The target is a peptidyl-prolyl cis-trans isomerase from Methanolacinia, possibly a single domain of it. The site considered here combines strand residues, a short helical stretch and surrounding loops, with both hydrophobic and charged side chains.

Target sequence: MTIVEKGDTVKVRFSSRTSEGIPFESPEEGETETVTIGEGKINPEFEDALTGMSPGEKKTVELPCEKAYGKCRKTLVLRLKRKKLDLAEEPEPGKYLKISLDGKQAGFVKVLKVAGSYIVVDANHPMAGEDMVYELEIVDIISKGDSD

Starting binder, a 126-residue nanobody: QVQLQESGGGLVQAGGSLRLSCAASGGSFSNYDLAWFRQAPGKAREFAAGINWNGSLTDYEDSVKGRFTISRDNAKNTMYLQMNSLKPEDTAVYYCAARWAGSLLTLRKESKYDYWGKGTQVTVSS

Predicted complex (target, then binder):
Amino acid sequence: MTIVEKGDTVKVRFSSRTSEGIPFESPEEGETETVTIGEGKINPEFEDALTGMSPGEKKTVELPCEKAYGKCRKTLVLRLKRKKLDLAEEPEPGKYLKISLDGKQAGFVKVLKVAGSYIVVDANHPMAGEDMVYELEIVDIISKGDSD
Amino acid sequence: QVQLQESGGGLVQAGGSLRLSCAASGGSFSNYDLAWFRQAPGKAREFAAGINWNGSLTDYEDSVKGRFTISRDNAKNTMYLQMNSLKPEDTAVYYCAARWAGSLLTLRKESKYDYWGKGTQVTVSS
């Protein structure tokens, strides 16, 4: 049985979700990623997980938020008065928008809540604070590494 | 929305070097995966180099590996592409691209990048 070894180029089906099951990255039907193992081209956690797998094998990798995108910081969840903002577009919960506060660029944030006179926004990295679950499948070993 | 502006392109002789810069406005690069794509005359746009949001992952198209170096300076909100040992086949319009960080597997998929610069011309004469 051929297994994935360092230096191999493989087709991987890769998906991710939060530990609560909310999908983040999902491949379309038949979509794969072609990657070469062992050159720092992908996250080391996934290189270790993929090494030794066989075509058709599936593996679940769980990363705590500290090893994924970091912890969520409460100081980056802001309650902002709408009259003090220079909004480029109408805010909607769950959407990202650009904001400015008192003439200073506050950046690109996710709207959490819209209430008449204020909005609650999240300026954290989109996946901050999320423990992540990754589903990996080796679809094919395209080529073996050129060690000789 | 992050707005991207490339600079540093121009005409250079084969074997020469150029350093491209991509500056962001309207937001911080610190939450974004970044890449350089290039489009040669008469060809489709293709991945050249990429760097993830915290710099722990870099990737290069095989034809530029060892010659190009991507880097980022989040404090200056700028990404760079150092291009050494340039060849005529490196002639292309180079585009800066950004996406919210959200995939750990690959930086190469053009369709995943939501924000693009207007491009800067690099011409390498023989």

Numbering runs sequentially along each chain rather than by an antibody scheme. None of these binders has been made or assayed, so all structures and binding effects are predictions. The starting design, which cannot be placed reliably on the target, is the first baseline.

## Round 1

Q: What does K to Q at position 109, in the binder's CDR3, do?

A: Predicted affinity stays about the same, and the baseline stands. The substitution removes a positive charge, but neither version has a dependable binding pose, so contacts offer no explanation.

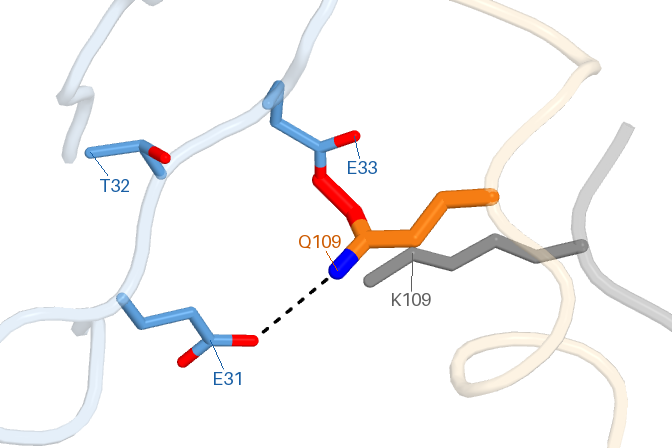
K to Q at position 109 near target E31, T32 and E33, with the old side chain gray, the new one orange and target residues blue. Throughout, dashed lines are the polar contacts of just the one model drawn; the text counts only contacts that most of the models share.

## Round 2

Q: What about G to E at position 26, in CDR1?

A: No real change in affinity is expected, and the substitution is dropped. An acidic side chain replaces flexible glycine, yet the binder's placement remains uncertain.

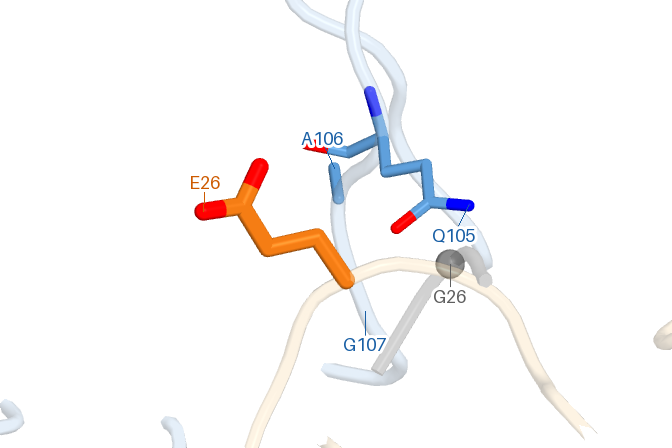
G to E at position 26 near target Q105, A106 and G107, with the old binder overlaid on the new pose.

## Round 3

Q: How do G to W at position 102 and T to R at position 106 affect CDR3?

A: Together they are expected to reduce affinity, so neither is kept. Both add bulk, but without a trustworthy pose before or after, the cause is unclear.

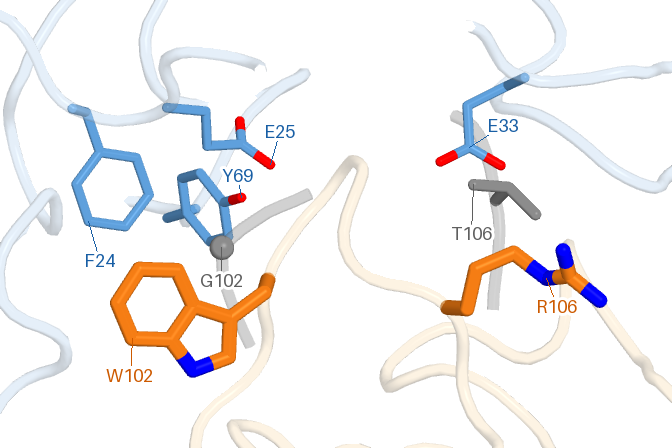
The substitutions at positions 102 and 106, with target F24, E25, E33 and Y69.

## Round 4

Q: What follows from W to L at position 100, in CDR3?

A: This is expected to enhance affinity, and it becomes the baseline. A credible pose emerges, with binder L100 resting against target H125 and P126. The smaller hydrophobic side chain may fit against these rings where tryptophan cannot.

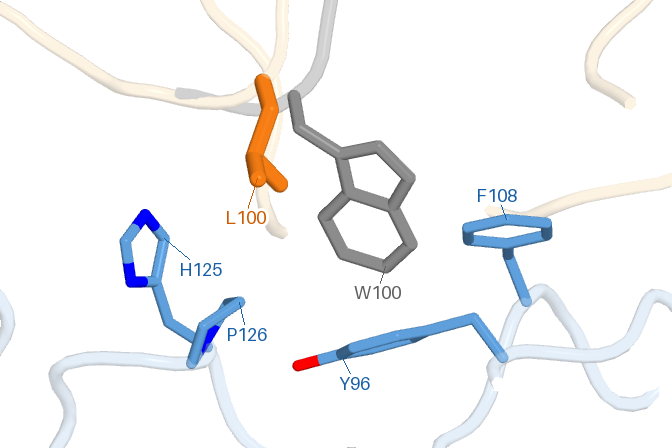
W to L at position 100, with target Y96, F108, H125 and P126.

## Round 5

Q: How does G to L at position 102 fare?

A: It is expected to reduce affinity, and the baseline keeps glycine. The backbone of binder G102 hydrogen-bonds to target Y69, whereas with leucine the whole pose becomes uncertain. As with the earlier tryptophan, a bulky hydrophobic group may not fit this part of CDR3.

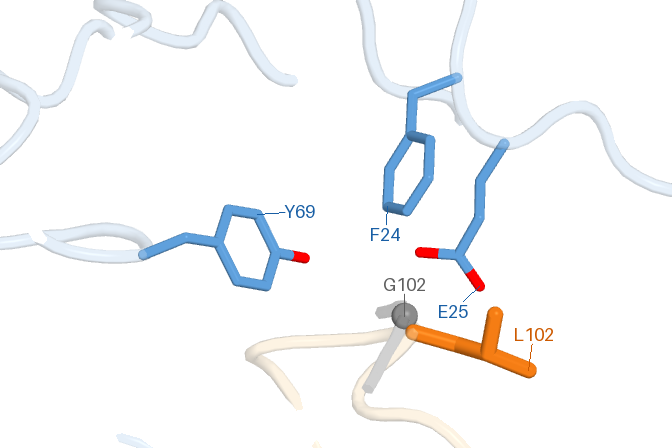
G to L at position 102, with target F24, E25 and Y69.

## Round 6

Q: What if G to L at position 102 comes with L to F at position 105?

A: The pair is expected to reduce affinity and is set aside. In the baseline, binder G102 bonds to target Y69, and binder L105 nestles among target V12, F14, V35 and F46. The variant has no reliable placement. L102 does this alone, so the effect of F105 is unknown.

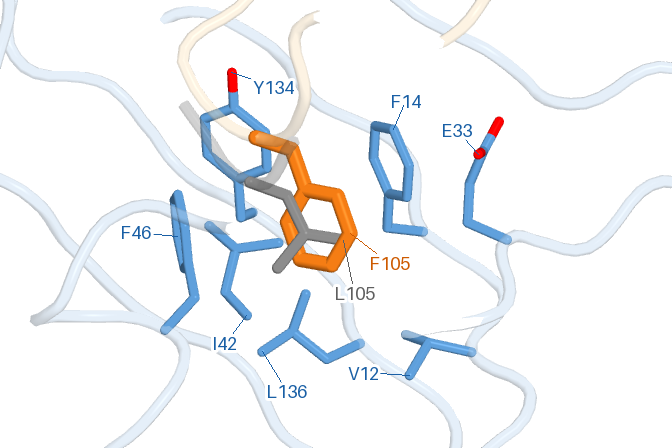
L to F at position 105, with target V12, F14, E33, I42, F46, Y134 and L136.

## Round 7

Q: What comes of L to I at position 57, in CDR2, with L to F at position 104, in CDR3?

A: The combination is expected to enhance affinity, and both substitutions enter the baseline. Binder I57 lies against target K41 and I42, as leucine does. Binder L104 sits among target F46, A68, Y69 and Y134, but F104 only grazes target F14 and E33. Meanwhile the backbone of binder T106 gains a hydrogen bond to target E33. CDR3 appears to shift, though these contacts do not readily explain the gain.

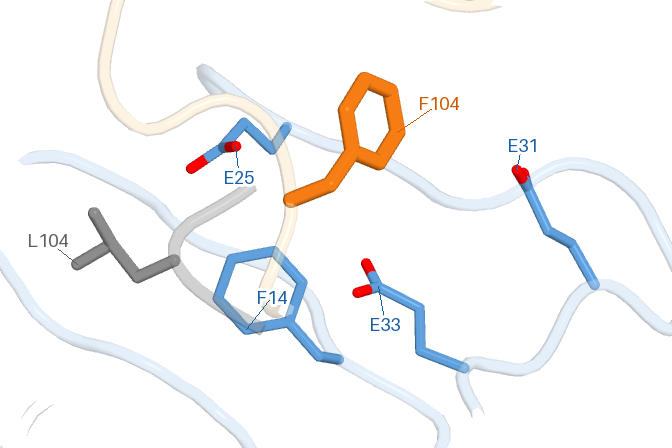
L to F at position 104 near target F14, E25, E31 and E33, with the old binder overlaid on the new pose.

## Round 8

Q: What happens with G to S at position 102 and S to L at position 103?

A: They are expected to enhance affinity greatly, and both are carried forward. Binder S102 trades glycine's backbone bond with target Y69 for a hydrogen bond to target E25. Binder S103 merely brushes target F14 and E25, while L103 fills the pocket of target F46, A68, Y69 and Y134 and bonds to Y69 through its backbone.

Elsewhere, binder A101 bonds to target Y69, binder F104 reaches target L136, and binder K109 forms a salt bridge with target E33. Binder T106 loses its bond to E33, and binder R108 no longer sits near the similarly charged target K41. Refilling the pocket that L104 once occupied plausibly helps, but neither substitution is tried alone.

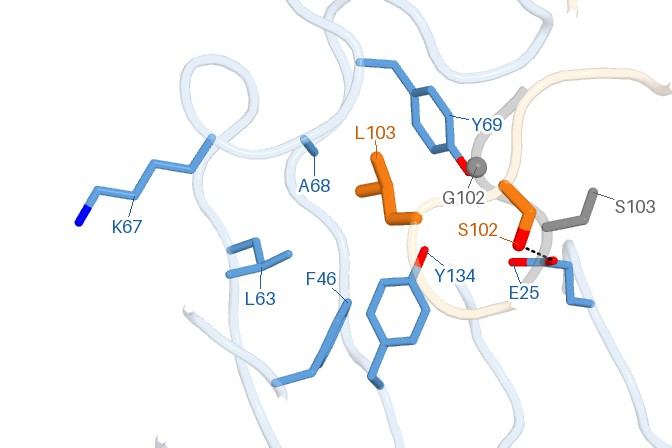
The substitutions at positions 102 and 103 near target E25, F46, A68, Y69 and Y134, with the old binder overlaid on the new pose.

## Round 9

Q: What is the effect of G to L at positions 26 and 27, N to D at position 31, and F to Y at position 104?

A: This set is expected to reduce affinity and is discarded. In CDR1, the glycines only skim target K104 and Q105. Binder L26 now touches target A106, and the L27 backbone bonds to target Q105 and A106. However, binder D31 loses the hydrogen bonds N31 makes to the backbone of target A123 and H125, perhaps because aspartate lacks an amide donor.

Binder Y104 gives up target V12, L50 and L136 and meets E25 and Y134. Binder W53, L100 and L105 also lose hydrophobic contacts. The cost cannot be assigned to one substitution.

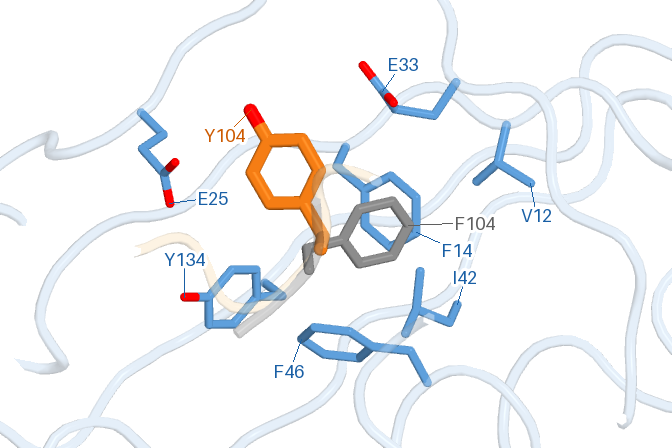
F to Y at position 104, with target V12, F14, E25, E33, I42, F46 and Y134.

## Round 10

Q: How about W to F at position 53, in CDR2, plus K to R at position 109?

A: Expected affinity is essentially unchanged, so the baseline holds. Binder W53 leans on target Y69, while F53 just brushes target A68. Binder R109 preserves lysine's salt bridges to target E31 and E33 but not its bond to the target T32 backbone. Binder T106 gains bonds to target E33, and binder A101 loses its bond to target Y69. Either positive side chain seems to suit this acidic patch.

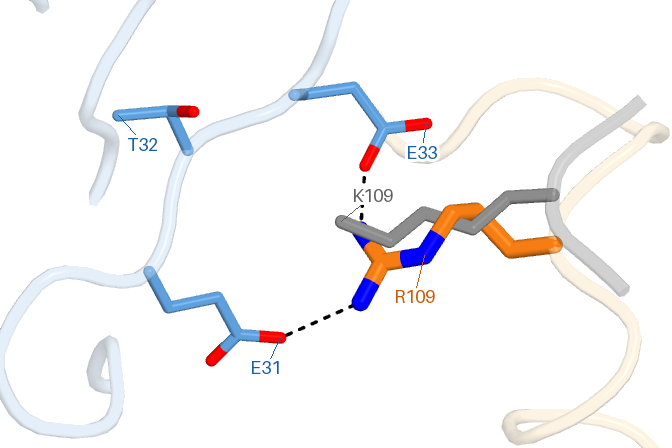
K to R at position 109, with target E31, T32 and E33.

## Round 11

Q: What do F to A at position 104 and K to Y at position 112 do in CDR3?

A: Predicted affinity holds about level, and neither is adopted. Binder F104 contacts target V12, F14, E33, F46, L50 and L136, whereas A104 touches F14 and E25 and bonds to E25 through its backbone. Binder Y112 exchanges a salt bridge with target E31 for a hydrogen bond to E33. New bonds from binder L103 to target E25 and binder T106 to target E33 may offset the lost hydrophobic contact.

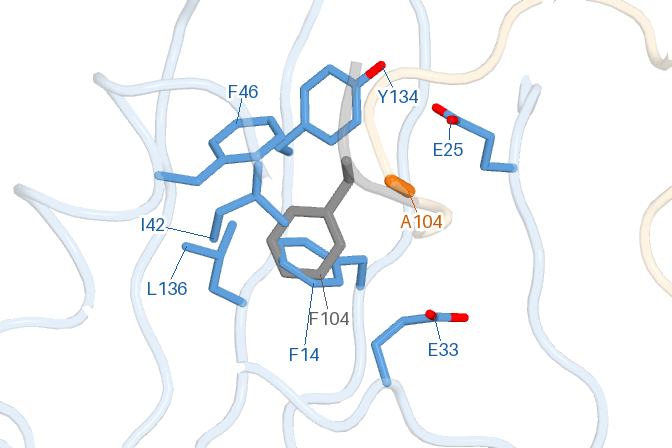
F to A at position 104, with target F14, E25, E33, I42, F46, Y134 and L136.

## Round 12

Q: Where do G to H at position 26 and F to S at position 104 lead?

A: Little difference in affinity is expected, and the baseline remains. Binder H26 lies against target K104 and A106, a region glycine scarcely reaches. Binder S104 gives up most of phenylalanine's hydrophobic partners but touches target F14 and Y134 and hydrogen-bonds to E25. Binder T106 again bonds to target E33. The ring at position 104 appears replaceable, perhaps because the loop finds polar partners instead.

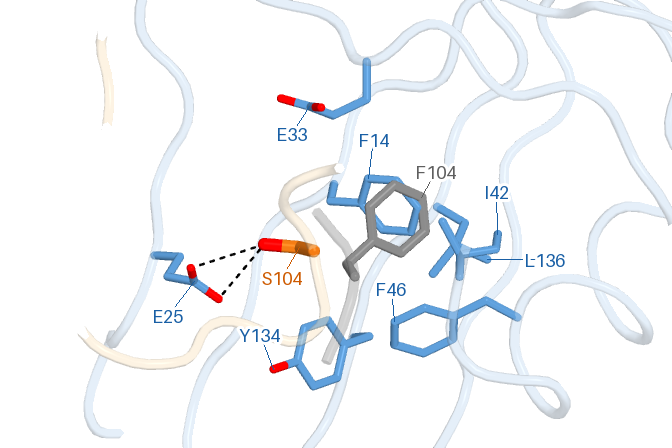
F to S at position 104, with target F14, E25, E33, I42, F46, Y134 and L136.

## Round 13

Q: What results from S to T at position 28, L to M at position 34, K to R at position 109, and S to N at position 111?

A: The group is expected to enhance affinity and forms the new baseline. In CDR1, binder S28 has no lasting partner, but T28 touches target L76 and hydrogen-bonds to the target A123 backbone. Position 34 makes no stable target contact either way. Binder R109 retains lysine's interactions, and N111 comes just within reach of target E31. Binder T106 gains bonds to target E33, while binder W53 and A101 lose their hold on target Y69.

Threonine's methyl and hydroxyl groups suit its mixed surroundings, making T28 a plausible but unisolated contributor.

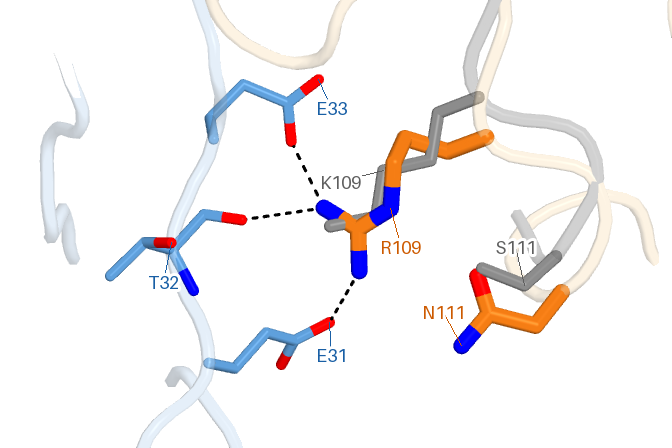
The substitutions at positions 109 and 111, with target E31, T32 and E33.

## Round 14

Q: What does G to E at position 26 do alongside L to F at position 103?

A: The pair is expected to reduce affinity sharply and is not kept. Binder E26, like glycine, only skims the target near Q105. Binder F103 keeps the backbone bond to target Y69 but leaves Y134 and spreads toward N43, L63 and K67. Binder T28 loses its contacts with target L76 and A123. The ring may be too large for the pocket, although E26 could also be unsettling CDR1.

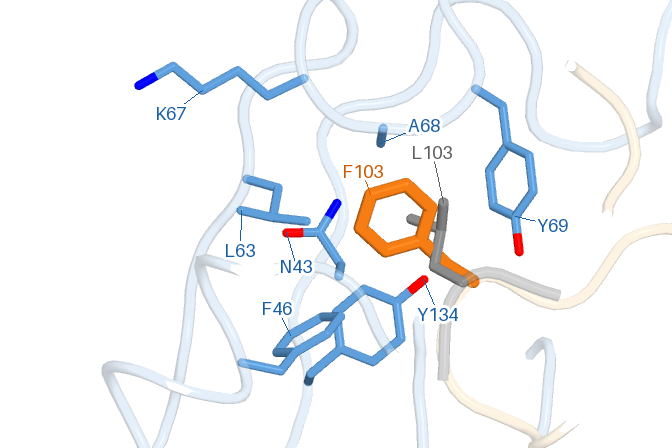
L to F at position 103, with target N43, F46, L63, K67, A68, Y69 and Y134.

## Round 15

Q: How do W to F at position 53 and L to Y at position 105 perform?

A: Affinity is expected to stay much the same, and the baseline is retained. Either aromatic at position 53 makes only glancing contact near target A68. Binder Y105 keeps leucine's contact with target F14, adds E25 and E31, and hydrogen-bonds to E31. Binder A101 also touches target Y69. These extra contacts bring no clear predicted benefit.

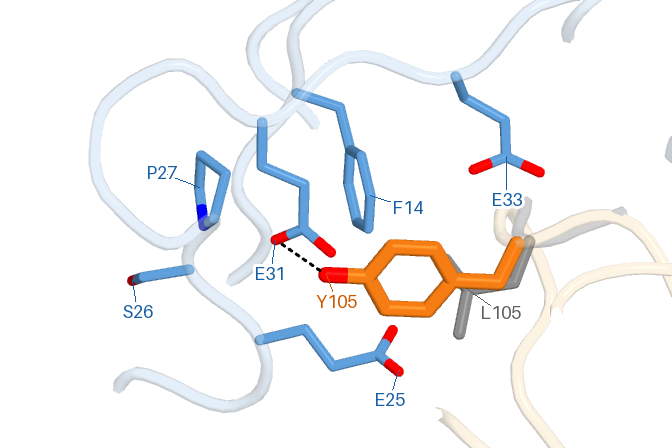
L to Y at position 105, with target F14, E25, S26, P27, E31 and E33.

## Round 16

Q: What about T to D at position 28, L to Y at position 103, R to G at position 109, and N to L at position 111?

A: This combination is expected to reduce affinity greatly, so the baseline stays. Binder D28 loses the bond to target A123 and only grazes L76. Binder G109 forfeits the salt bridges to target E31 and E33, and L111 loses asparagine's faint contact with E31. Binder Y103 stays in the pocket and adds hydrogen bonds to target N43, E45 and K67, but binder N31 and T58 lose bonds to target H125 and K41, respectively. An oversized ring and the lost charge pairing are both plausible causes.

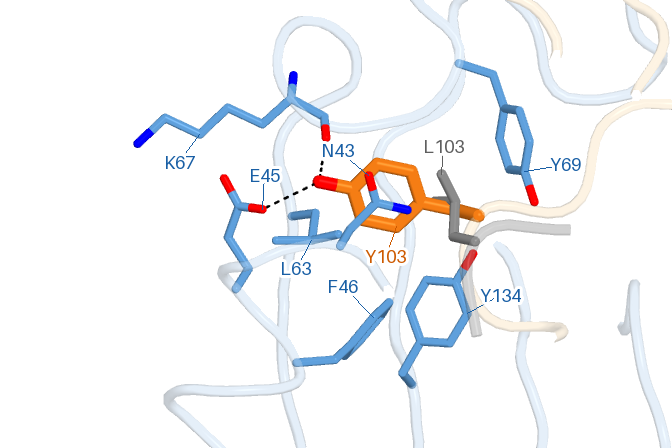
L to Y at position 103, with target N43, E45, F46, L63, K67, Y69 and Y134.

## What the predictions favor

The best design comes from round 13. It carries T28, M34, I57, L100, S102, L103, F104, R109 and N111, has a confidently modelled interface, and is expected to bind far more strongly than the start.

Final sequence: QVQLQESGGGLVQAGGSLRLSCAASGGTFSNYDMAWFRQAPGKAREFAAGINWNGSITDYEDSVKGRFTISRDNAKNTMYLQMNSLKPEDTAVYYCAARLASLFLTLRRENKYDYWGKGTQVTVSS

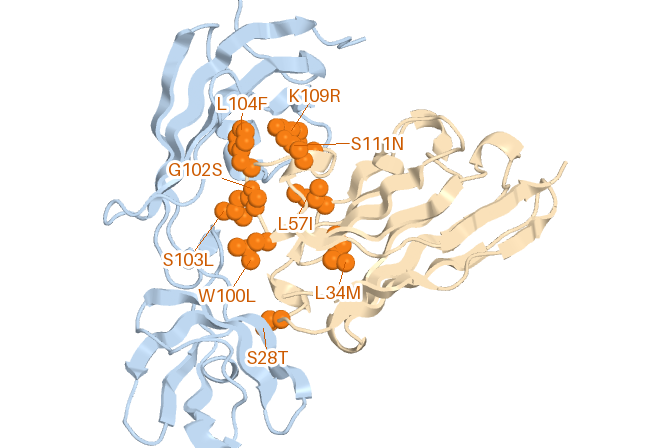
The final complex, with the target pale blue, the binder pale orange and side chains that differ from the start as orange spheres.

The predictions favor a CDR3 with moderately sized hydrophobic anchors: binder L100 against target F24, H125 and P126, and binder L103 among target F46, A68, Y69 and Y134. Position 102 suits a small side chain, such as serine bonding to target E25. Binder F104 covers the hydrophobic patch around target F14 and F46, though alanine and serine are tolerated in the combinations tried. Target E31 and E33 are matched by lysine or arginine at binder position 109, supported by binder T106 and K112.

Outside CDR3, the favored design uses the hydrogen-bonding groups of binder T28 and N31 at the target backbone around A123 and H125. Binder I57, T58 and D59 hold target K41 through packing, a backbone bond and a salt bridge.

The clearest things to avoid are tryptophan at position 100 and bulky hydrophobic residues at 102. Aromatics at 103, aspartate at 28 or 31, and loss of the charge at 109 in the settled pose also accompany weaker predicted binding, though only alongside other substitutions.